# Shaping a nanobody against a bacterial heavy metal transport/detoxification protein

The site on this bacterial heavy metal transport/detoxification protein is largely helical and mixes greasy side chains with charged ones. The chemical problem is to cover the greasy parts without stranding a charge away from water or a partner. Every structure and outcome here comes from computation, and no binding has been measured.

Target sequence: MIIAQNSNAKANFKVDGVCGMCKVRIENSTIKLKGVKSSKWNVNTGQISLIFNEKKIKLNDIHQFIADLGHDTDKIKAPDLAYNSLDACCKYRDPTVVMDHQ

Starting nanobody (VHH), 116 residues: QVQLVESGGGLVQPRGSLRLSCAASGFTGRILDMSWYRQAPGKEREMVSTIFFRLGYTNYSDSVKGRFTISRDNAKNTVYLHMNSLKPEDTAVYYCNALLPFGNPWGQGTQVTVSS

This is the structural model for those sequences.
Amino acid sequence: MIIAQNSNAKANFKVDGVCGMCKVRIENSTIKLKGVKSSKWNVNTGQISLIFNEKKIKLNDIHQFIADLGHDTDKIKAPDLAYNSLDACCKYRDPTVVMDHQ
Amino acid sequence: QVQLVESGGGLVQPRGSLRLSCAASGFTGRILDMSWYRQAPGKEREMVSTIFFRLGYTNYSDSVKGRFTISRDNAKNTVYLHMNSLKPEDTAVYYCNALLPFGNPWGQGTQVTVSS
């Protein structure tokens, strides 16, 4: 089966984070990836909305890149070293931090 | 404490070549990408090229495509910017930048001057 690759593919998925600092980190890092055309992470829902060229980058590679940055996705957990390096206000695995931002 | 040390800048004639180096040290964990940026007097800093360590691909600004090549030496955590067919408009301070989970450090910059 030959599957046509979409130069303007859309994806939405959960990325764990709690604050505007997380938004800046996630959006500014992912927009540099070759083929990523739009990256919007909503702090209130935790959803990232992407437009990207499937000929240049695969969705799973975007998930892995975000996880390596320290942010769990609904598919890939961040390594503990990356997560532990986040600023205290970005520690989304801590329920107290999440609660303080709601 | 992460350190990025650029080298290889200098004065070069038009259509000449230079190789810039950026060596990263003093870090734990994984570098996700390394980038070259440049800033000419009176202009905003702009991205020139990025190399993504896990993904293994490169990205270039339109102004340098076909003339510049970014590469890395995995053994040394060093990236290079091979600059060919240099033009006076390539004159700028070139900065190295690394993306790590804990930060996004910058180097001190190296001056590249292409004589007119």

Residues are numbered sequentially along each chain, without an antibody numbering scheme. The starting nanobody has no reliably predicted binding position.

## 1. Aspartate 33 to tyrosine

Changing aspartate 33 to tyrosine in CDR1 is disfavored by the calculation. An aromatic ring replaces a small acid, but neither version docks convincingly, so there are no contacts to explain the difference.

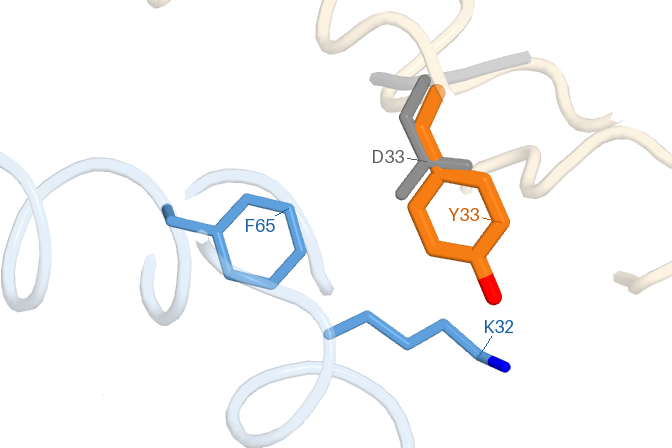
Aspartate 33 to tyrosine near target Lys32 and Phe65, with the old side chain gray, the new one orange and target residues blue. These views use one predicted model apiece and draw its polar contacts as dashes; the description keeps to bonds found in a majority of the models.

## 2. Leucine 99 to valine

With leucine 99 changed to valine in CDR3, the nanobody is expected to be a weaker binder. Valine is shorter and branches closer to the backbone, but the docking remains too uncertain to suggest a cause. The starting sequence stays.

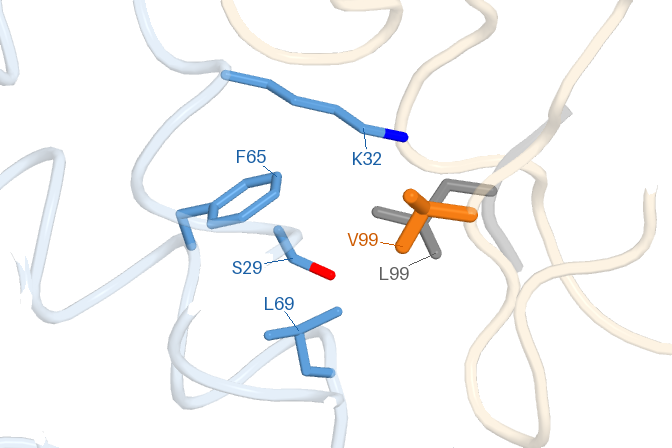
Leucine 99 to valine, with target Ser29, Lys32, Phe65 and Leu69.

## 3. Phenylalanine 102 to asparagine

The modelled interface improves when CDR3 phenylalanine 102 becomes asparagine. The nanobody now takes up a defined position, with its Asn102 against target Ser85. A small amide plausibly suits this polar neighbor better than a large hydrophobic ring does. This becomes the best design so far.

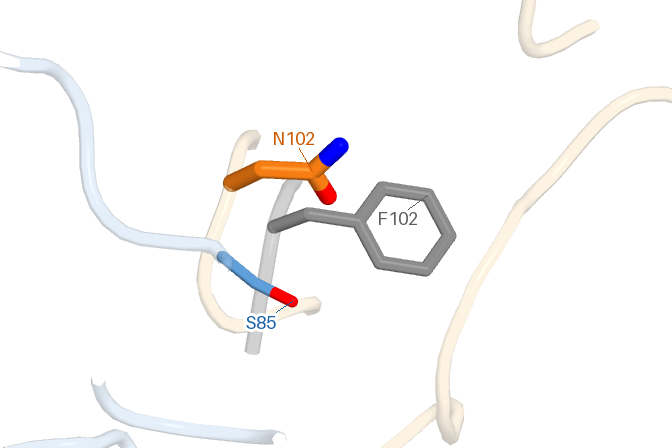
Phenylalanine 102 to asparagine, with target Ser85.

## 4. Serine 35 to proline, leucine 55 to phenylalanine, tyrosine 57 to phenylalanine

Serine 35 to proline in CDR1, combined with leucine 55 to phenylalanine and tyrosine 57 to phenylalanine in CDR2, makes the modelled interaction weaker. Beforehand, binder Ser35 grazes target Lys32, Leu55 rests on target Asp61, and Tyr57 lies against target Ile57 while hydrogen bonding to Asp61. Afterwards the docking is unreliable. Proline's backbone constraint, the bulk at 55 or the missing hydroxyl at 57 could each contribute.

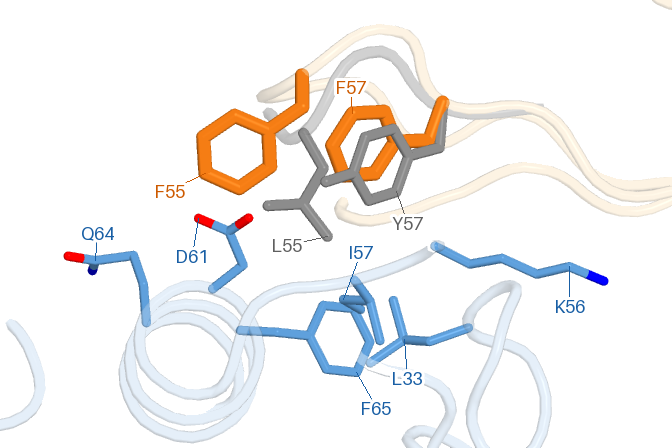
Tyrosine 57 and leucine 55 each changed to phenylalanine, with target Ile57, Asp61, Gln64 and Phe65.

## 5. Aspartate 33 to leucine

The calculation strongly disfavors aspartate 33 to leucine. In the best design so far, this CDR1 acid forms a salt bridge with target Lys32. Leucine cannot, and the nanobody loses its defined position, suggesting that this arrangement relies on the charge pair.

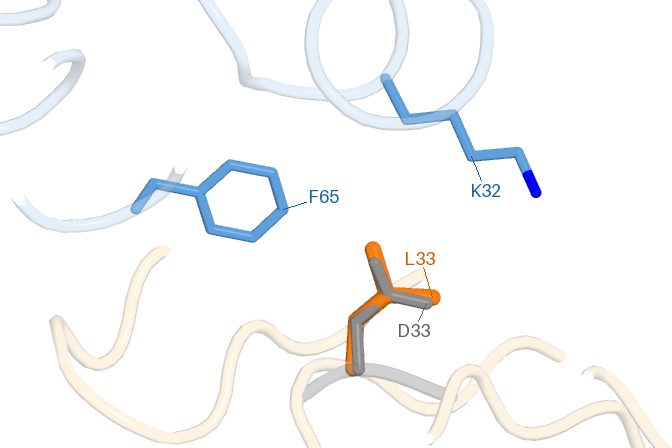
Aspartate 33 to leucine, with target Lys32 and Phe65.

## 6. Phenylalanine 52 to tyrosine

When CDR2 phenylalanine 52 becomes tyrosine, the modelled interface deteriorates sharply. The original ring nestles against target Lys32, Leu33 and Phe65, whereas the variant has no dependable placement. Among these particular neighbors, the added hydroxyl may lack room or a partner.

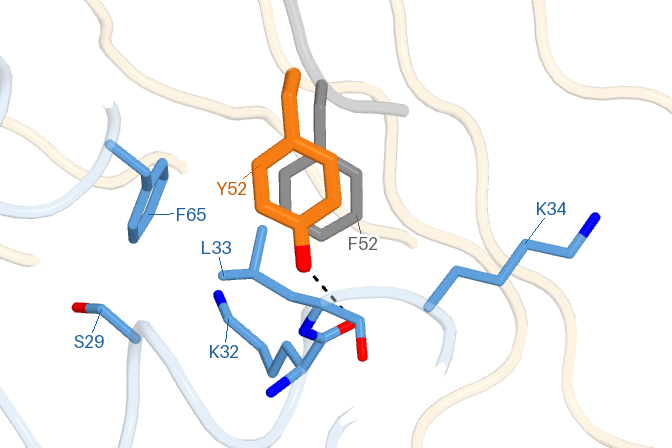
Phenylalanine 52 to tyrosine, with target Lys32, Leu33 and Phe65.

## 7. Arginine 30 to leucine

Arginine 30 to leucine in CDR1 leaves the predicted binding about the same. The arginine has no consistent target contact, while leucine reaches target Asp68. Meanwhile binder Pro101 loses touch with target Leu69, so gain and loss may cancel. The substitution is not kept.

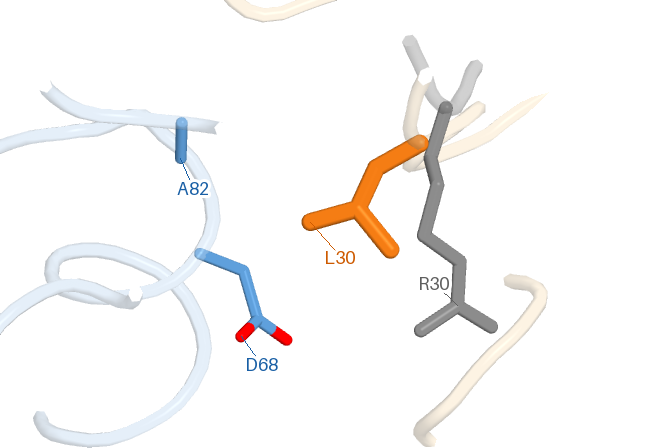
Arginine 30 to leucine, with target Asp68 and Ala82.

## 8. Leucine 99 to aspartate

Turning leucine 99 into aspartate is expected to give a much weaker binder. This CDR3 leucine sits against target Ser29 and Leu69, and with aspartate no credible complex emerges. Placing a charge beside a hydrophobic side chain probably costs hydration and returns little.

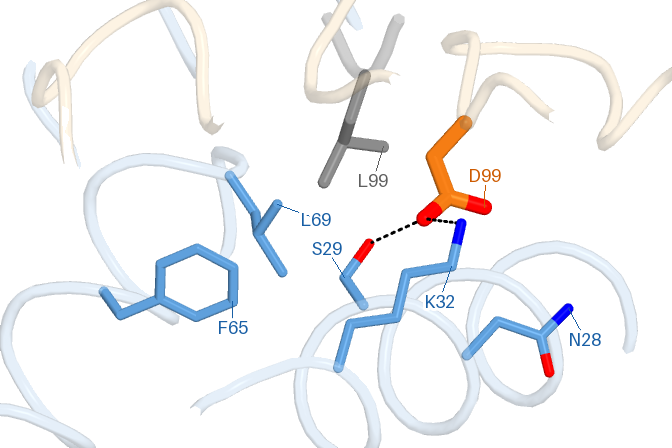
Leucine 99 to aspartate, with target Ser29, Lys32, Phe65 and Leu69.

## 9. Arginine 30 to leucine, leucine 32 to valine, phenylalanine 52 to tyrosine

With arginine 30 to leucine, leucine 32 to valine and phenylalanine 52 to tyrosine together, the modelled interaction gets much stronger. In CDR1, Leu30 meets target Pro79 and Ala82, which arginine did not, and Val32 keeps its predecessor's contacts with target Phe65, Asp68 and Leu69. In CDR2, Tyr52 stays on target Leu33 and Phe65 but leaves Lys32.

The surroundings shift too. Binder Leu55 gains packing on target Gln64 and Tyr57 on target Asp61, while framework Lys65 comes near the like-charged target Lys34. Target Lys32 loses its salt bridge to binder Asp33 and its backbone hydrogen bond to binder Asn59.

Alone, Leu30 is neutral and Tyr52 is strongly disfavored. The smaller valine may let the loops settle in a way that accommodates both, but it is never tested alone, so the credit belongs to the combination. All three substitutions are carried forward.

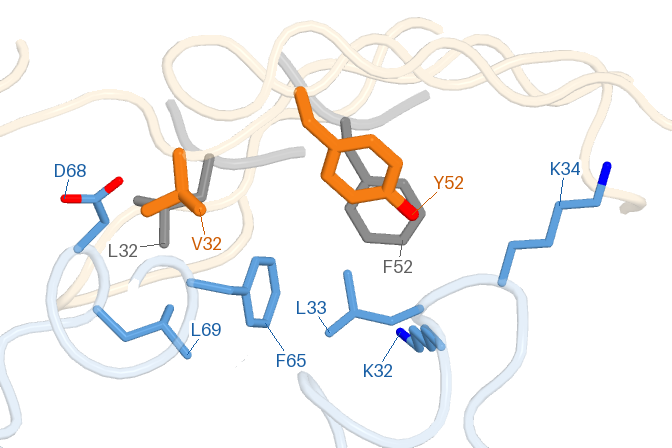
Phenylalanine 52 to tyrosine and leucine 32 to valine, with target Leu33, Phe65, Asp68 and Leu69.

## 10. Tyrosine 57 to tryptophan

Tyrosine 57 to tryptophan in CDR2 is disfavored by the calculation. The larger ring touches target Ile57 as well as Asp61, but gives up tyrosine's hydrogen bond to Asp61. Binder Leu55 also comes off target Gln64 and Phe65. The extra ring surface apparently does not repay those losses.

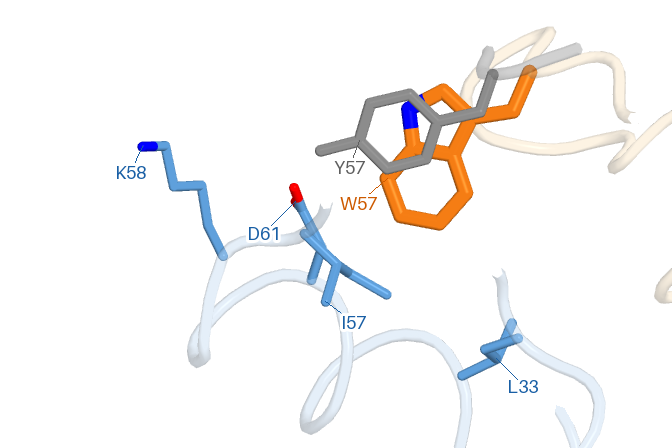
Tyrosine 57 to tryptophan, with target Ile57, Lys58 and Asp61.

## 11. Valine 32 to isoleucine

The modelled interface deteriorates markedly with valine 32 changed to isoleucine. Both CDR1 residues contact target Phe65, Asp68 and Leu69. However, binder Leu30 leaves target Pro79 and Ala82, and the backbone of binder Leu100 loses its hydrogen bond to target Arg25. One extra carbon may be enough to displace the neighboring loops.

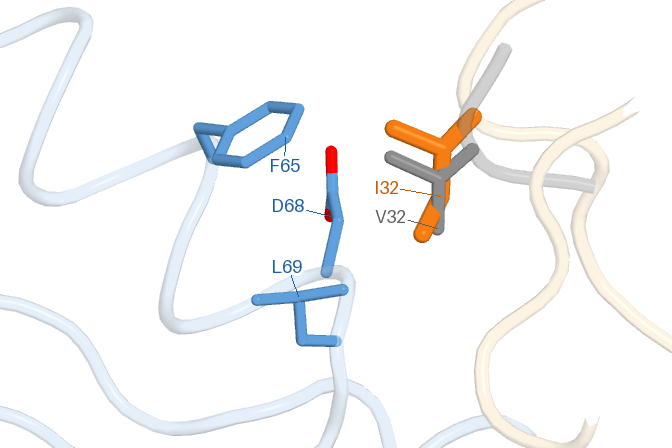
Valine 32 to isoleucine, with target Phe65, Asp68 and Leu69.

## 12. Tyrosine 57 to alanine

Trimming tyrosine 57 to alanine gives a weaker modelled interaction. The packing and hydrogen bond with target Asp61 disappear, and binder Leu55 again loses target Gln64 and Phe65. Since both larger and smaller replacements do this, tyrosine probably helps position CDR2, and it stays.

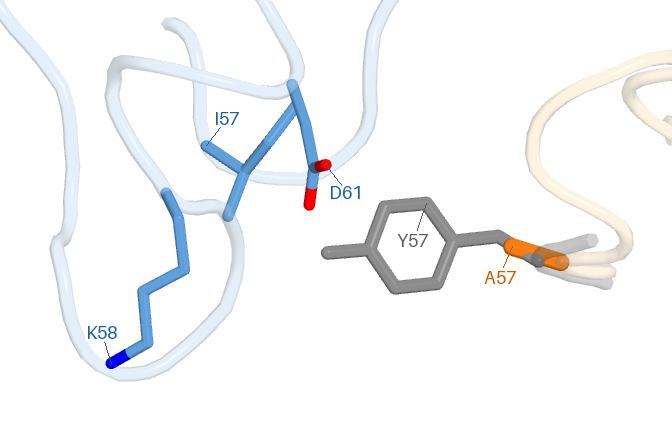
Tyrosine 57 to alanine, with target Ile57, Lys58 and Asp61.

## 13. Threonine 28 to glutamate, tyrosine 52 to isoleucine, arginine 54 to methionine

Threonine 28 to glutamate, tyrosine 52 to isoleucine and arginine 54 to methionine together yield a much weaker predicted binder. CDR1 Thr28 only brushes target Ser85, but in CDR2, Tyr52 covers target Leu33 and Phe65, and Arg54 lies along target Gln64 and Asp68, forming a salt bridge with the latter. The variant no longer docks reliably. Losing the ring and the charge pair is a plausible cause, though the substitutions cannot be separated.

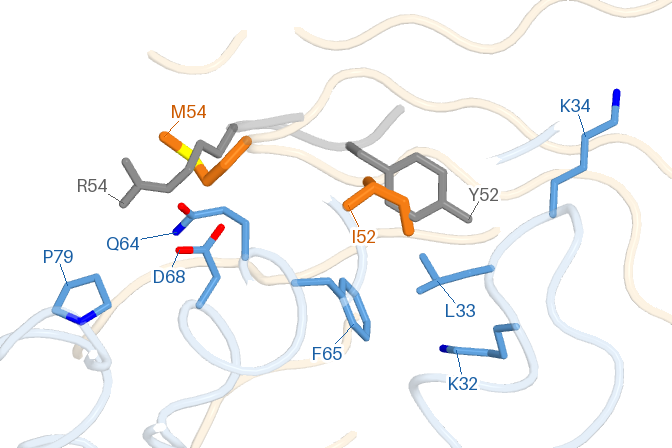
Tyrosine 52 to isoleucine and arginine 54 to methionine, with target Leu33, Gln64, Phe65 and Asp68.

## 14. Glycine 103 to tyrosine

The calculation is essentially indifferent to glycine 103 becoming tyrosine in CDR3. Glycine skims target Arg25, and tyrosine finds no lasting partner. Binder Leu30 loses target Pro79, Val32 loses target Leu69, and Leu100 loses its backbone bond to target Arg25. Why this costs so little is unclear. Glycine is retained.

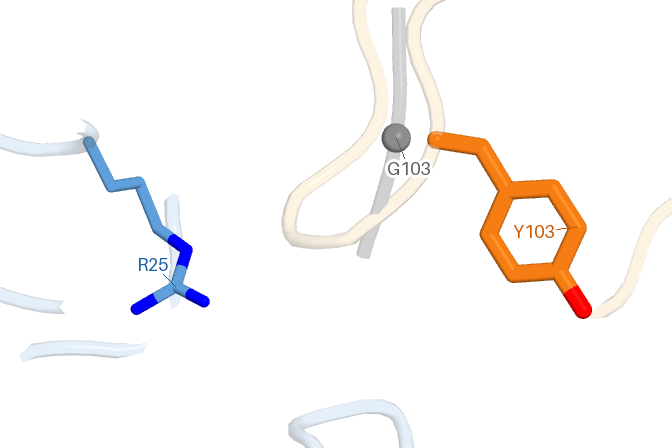
Glycine 103 to tyrosine, with target Arg25.

## 15. Proline 101 to threonine

Proline 101 to threonine in CDR3 is heavily disfavored by the calculation. Threonine preserves the backbone hydrogen bond to target Arg25 and the packing on target Leu69 and Ala82, although binder Leu99 slips off target Phe65. That hardly explains so large a drop. Proline's rigidity may help hold the loop in shape.

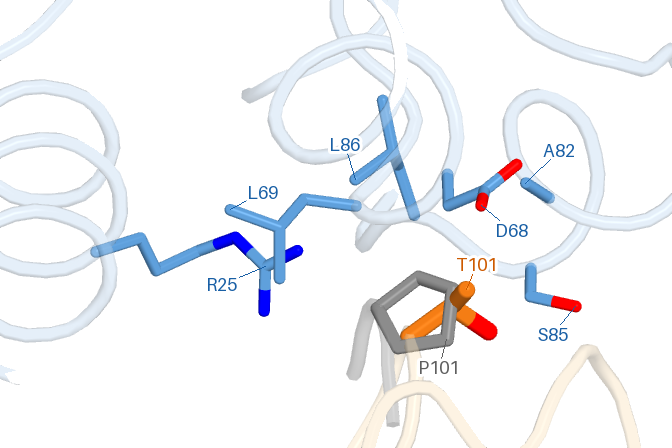
Proline 101 to threonine, with target Arg25, Leu69 and Ala82.

## 16. Aspartate 33 to leucine

On the current background, aspartate 33 to leucine is expected to give a stronger binder. The aspartate, without its salt bridge since design 9, makes only glancing contact with target Phe65. Leucine packs against both Phe65 and target Lys32. Binder Tyr52 gains hydrogen bonds to target Asp68 and the backbone of Gln64 and Phe65, although binder Leu55 and Leu99 lose contact with Phe65.

The contrast with design 5 is instructive: there leucine removes a paired charge, while here it probably relieves an unpaired one beside a hydrophobic patch. The substitution is kept.

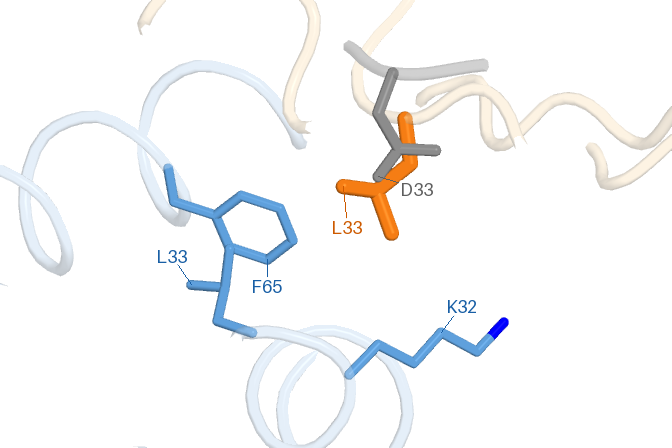
Aspartate 33 to leucine, with target Lys32, Leu33 and Phe65.

## What the predictions favor for this target

Design 16 is the best overall, with a confidently modelled interface and much stronger predicted binding than the start. Its substitutions leave Leu30, Val32, Leu33, Tyr52 and Asn102 in the nanobody.

Final sequence: QVQLVESGGGLVQPRGSLRLSCAASGFTGLIVLMSWYRQAPGKEREMVSTIYFRLGYTNYSDSVKGRFTISRDNAKNTVYLHMNSLKPEDTAVYYCNALLPNGNPWGQGTQVTVSS

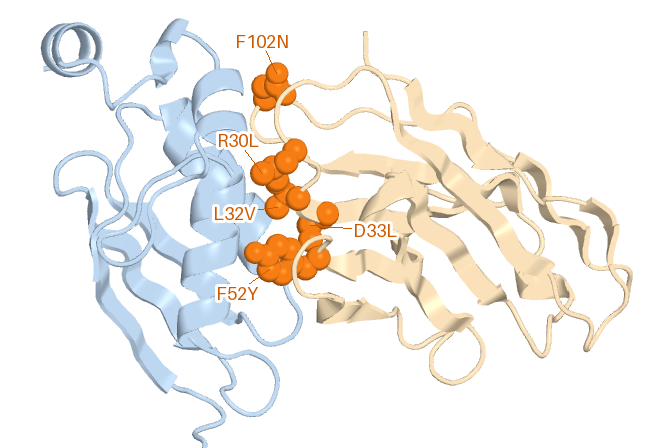
The whole final complex, with the target pale blue, the binder pale orange and side chains that differ from the start as orange spheres.

The predictions favor closely fitted hydrophobic cover over target Leu33, Phe65 and Leu69, supplied by binder Val32, Leu33, Tyr52, Leu99 and Pro101. Binder Leu30 extends that cover to target Pro79 and Ala82.

Around this core, they favor matched polar groups. Binder Tyr52 and Arg54 engage target Asp68, Tyr57 hydrogen bonds to target Asp61, and Asn59 and Asn102 bond to the target backbone at Lys32 and Ser85, respectively. The binder backbone at Leu100 and Pro101 holds target Arg25.

The calculations argue against extra bulk at binder position 32, an acid at 99, swapping Tyr57 for tryptophan or alanine, and trading Pro101 for threonine. Leucine at 33 and tyrosine at 52 are favored only alongside the other substitutions, so avoid adding either in isolation.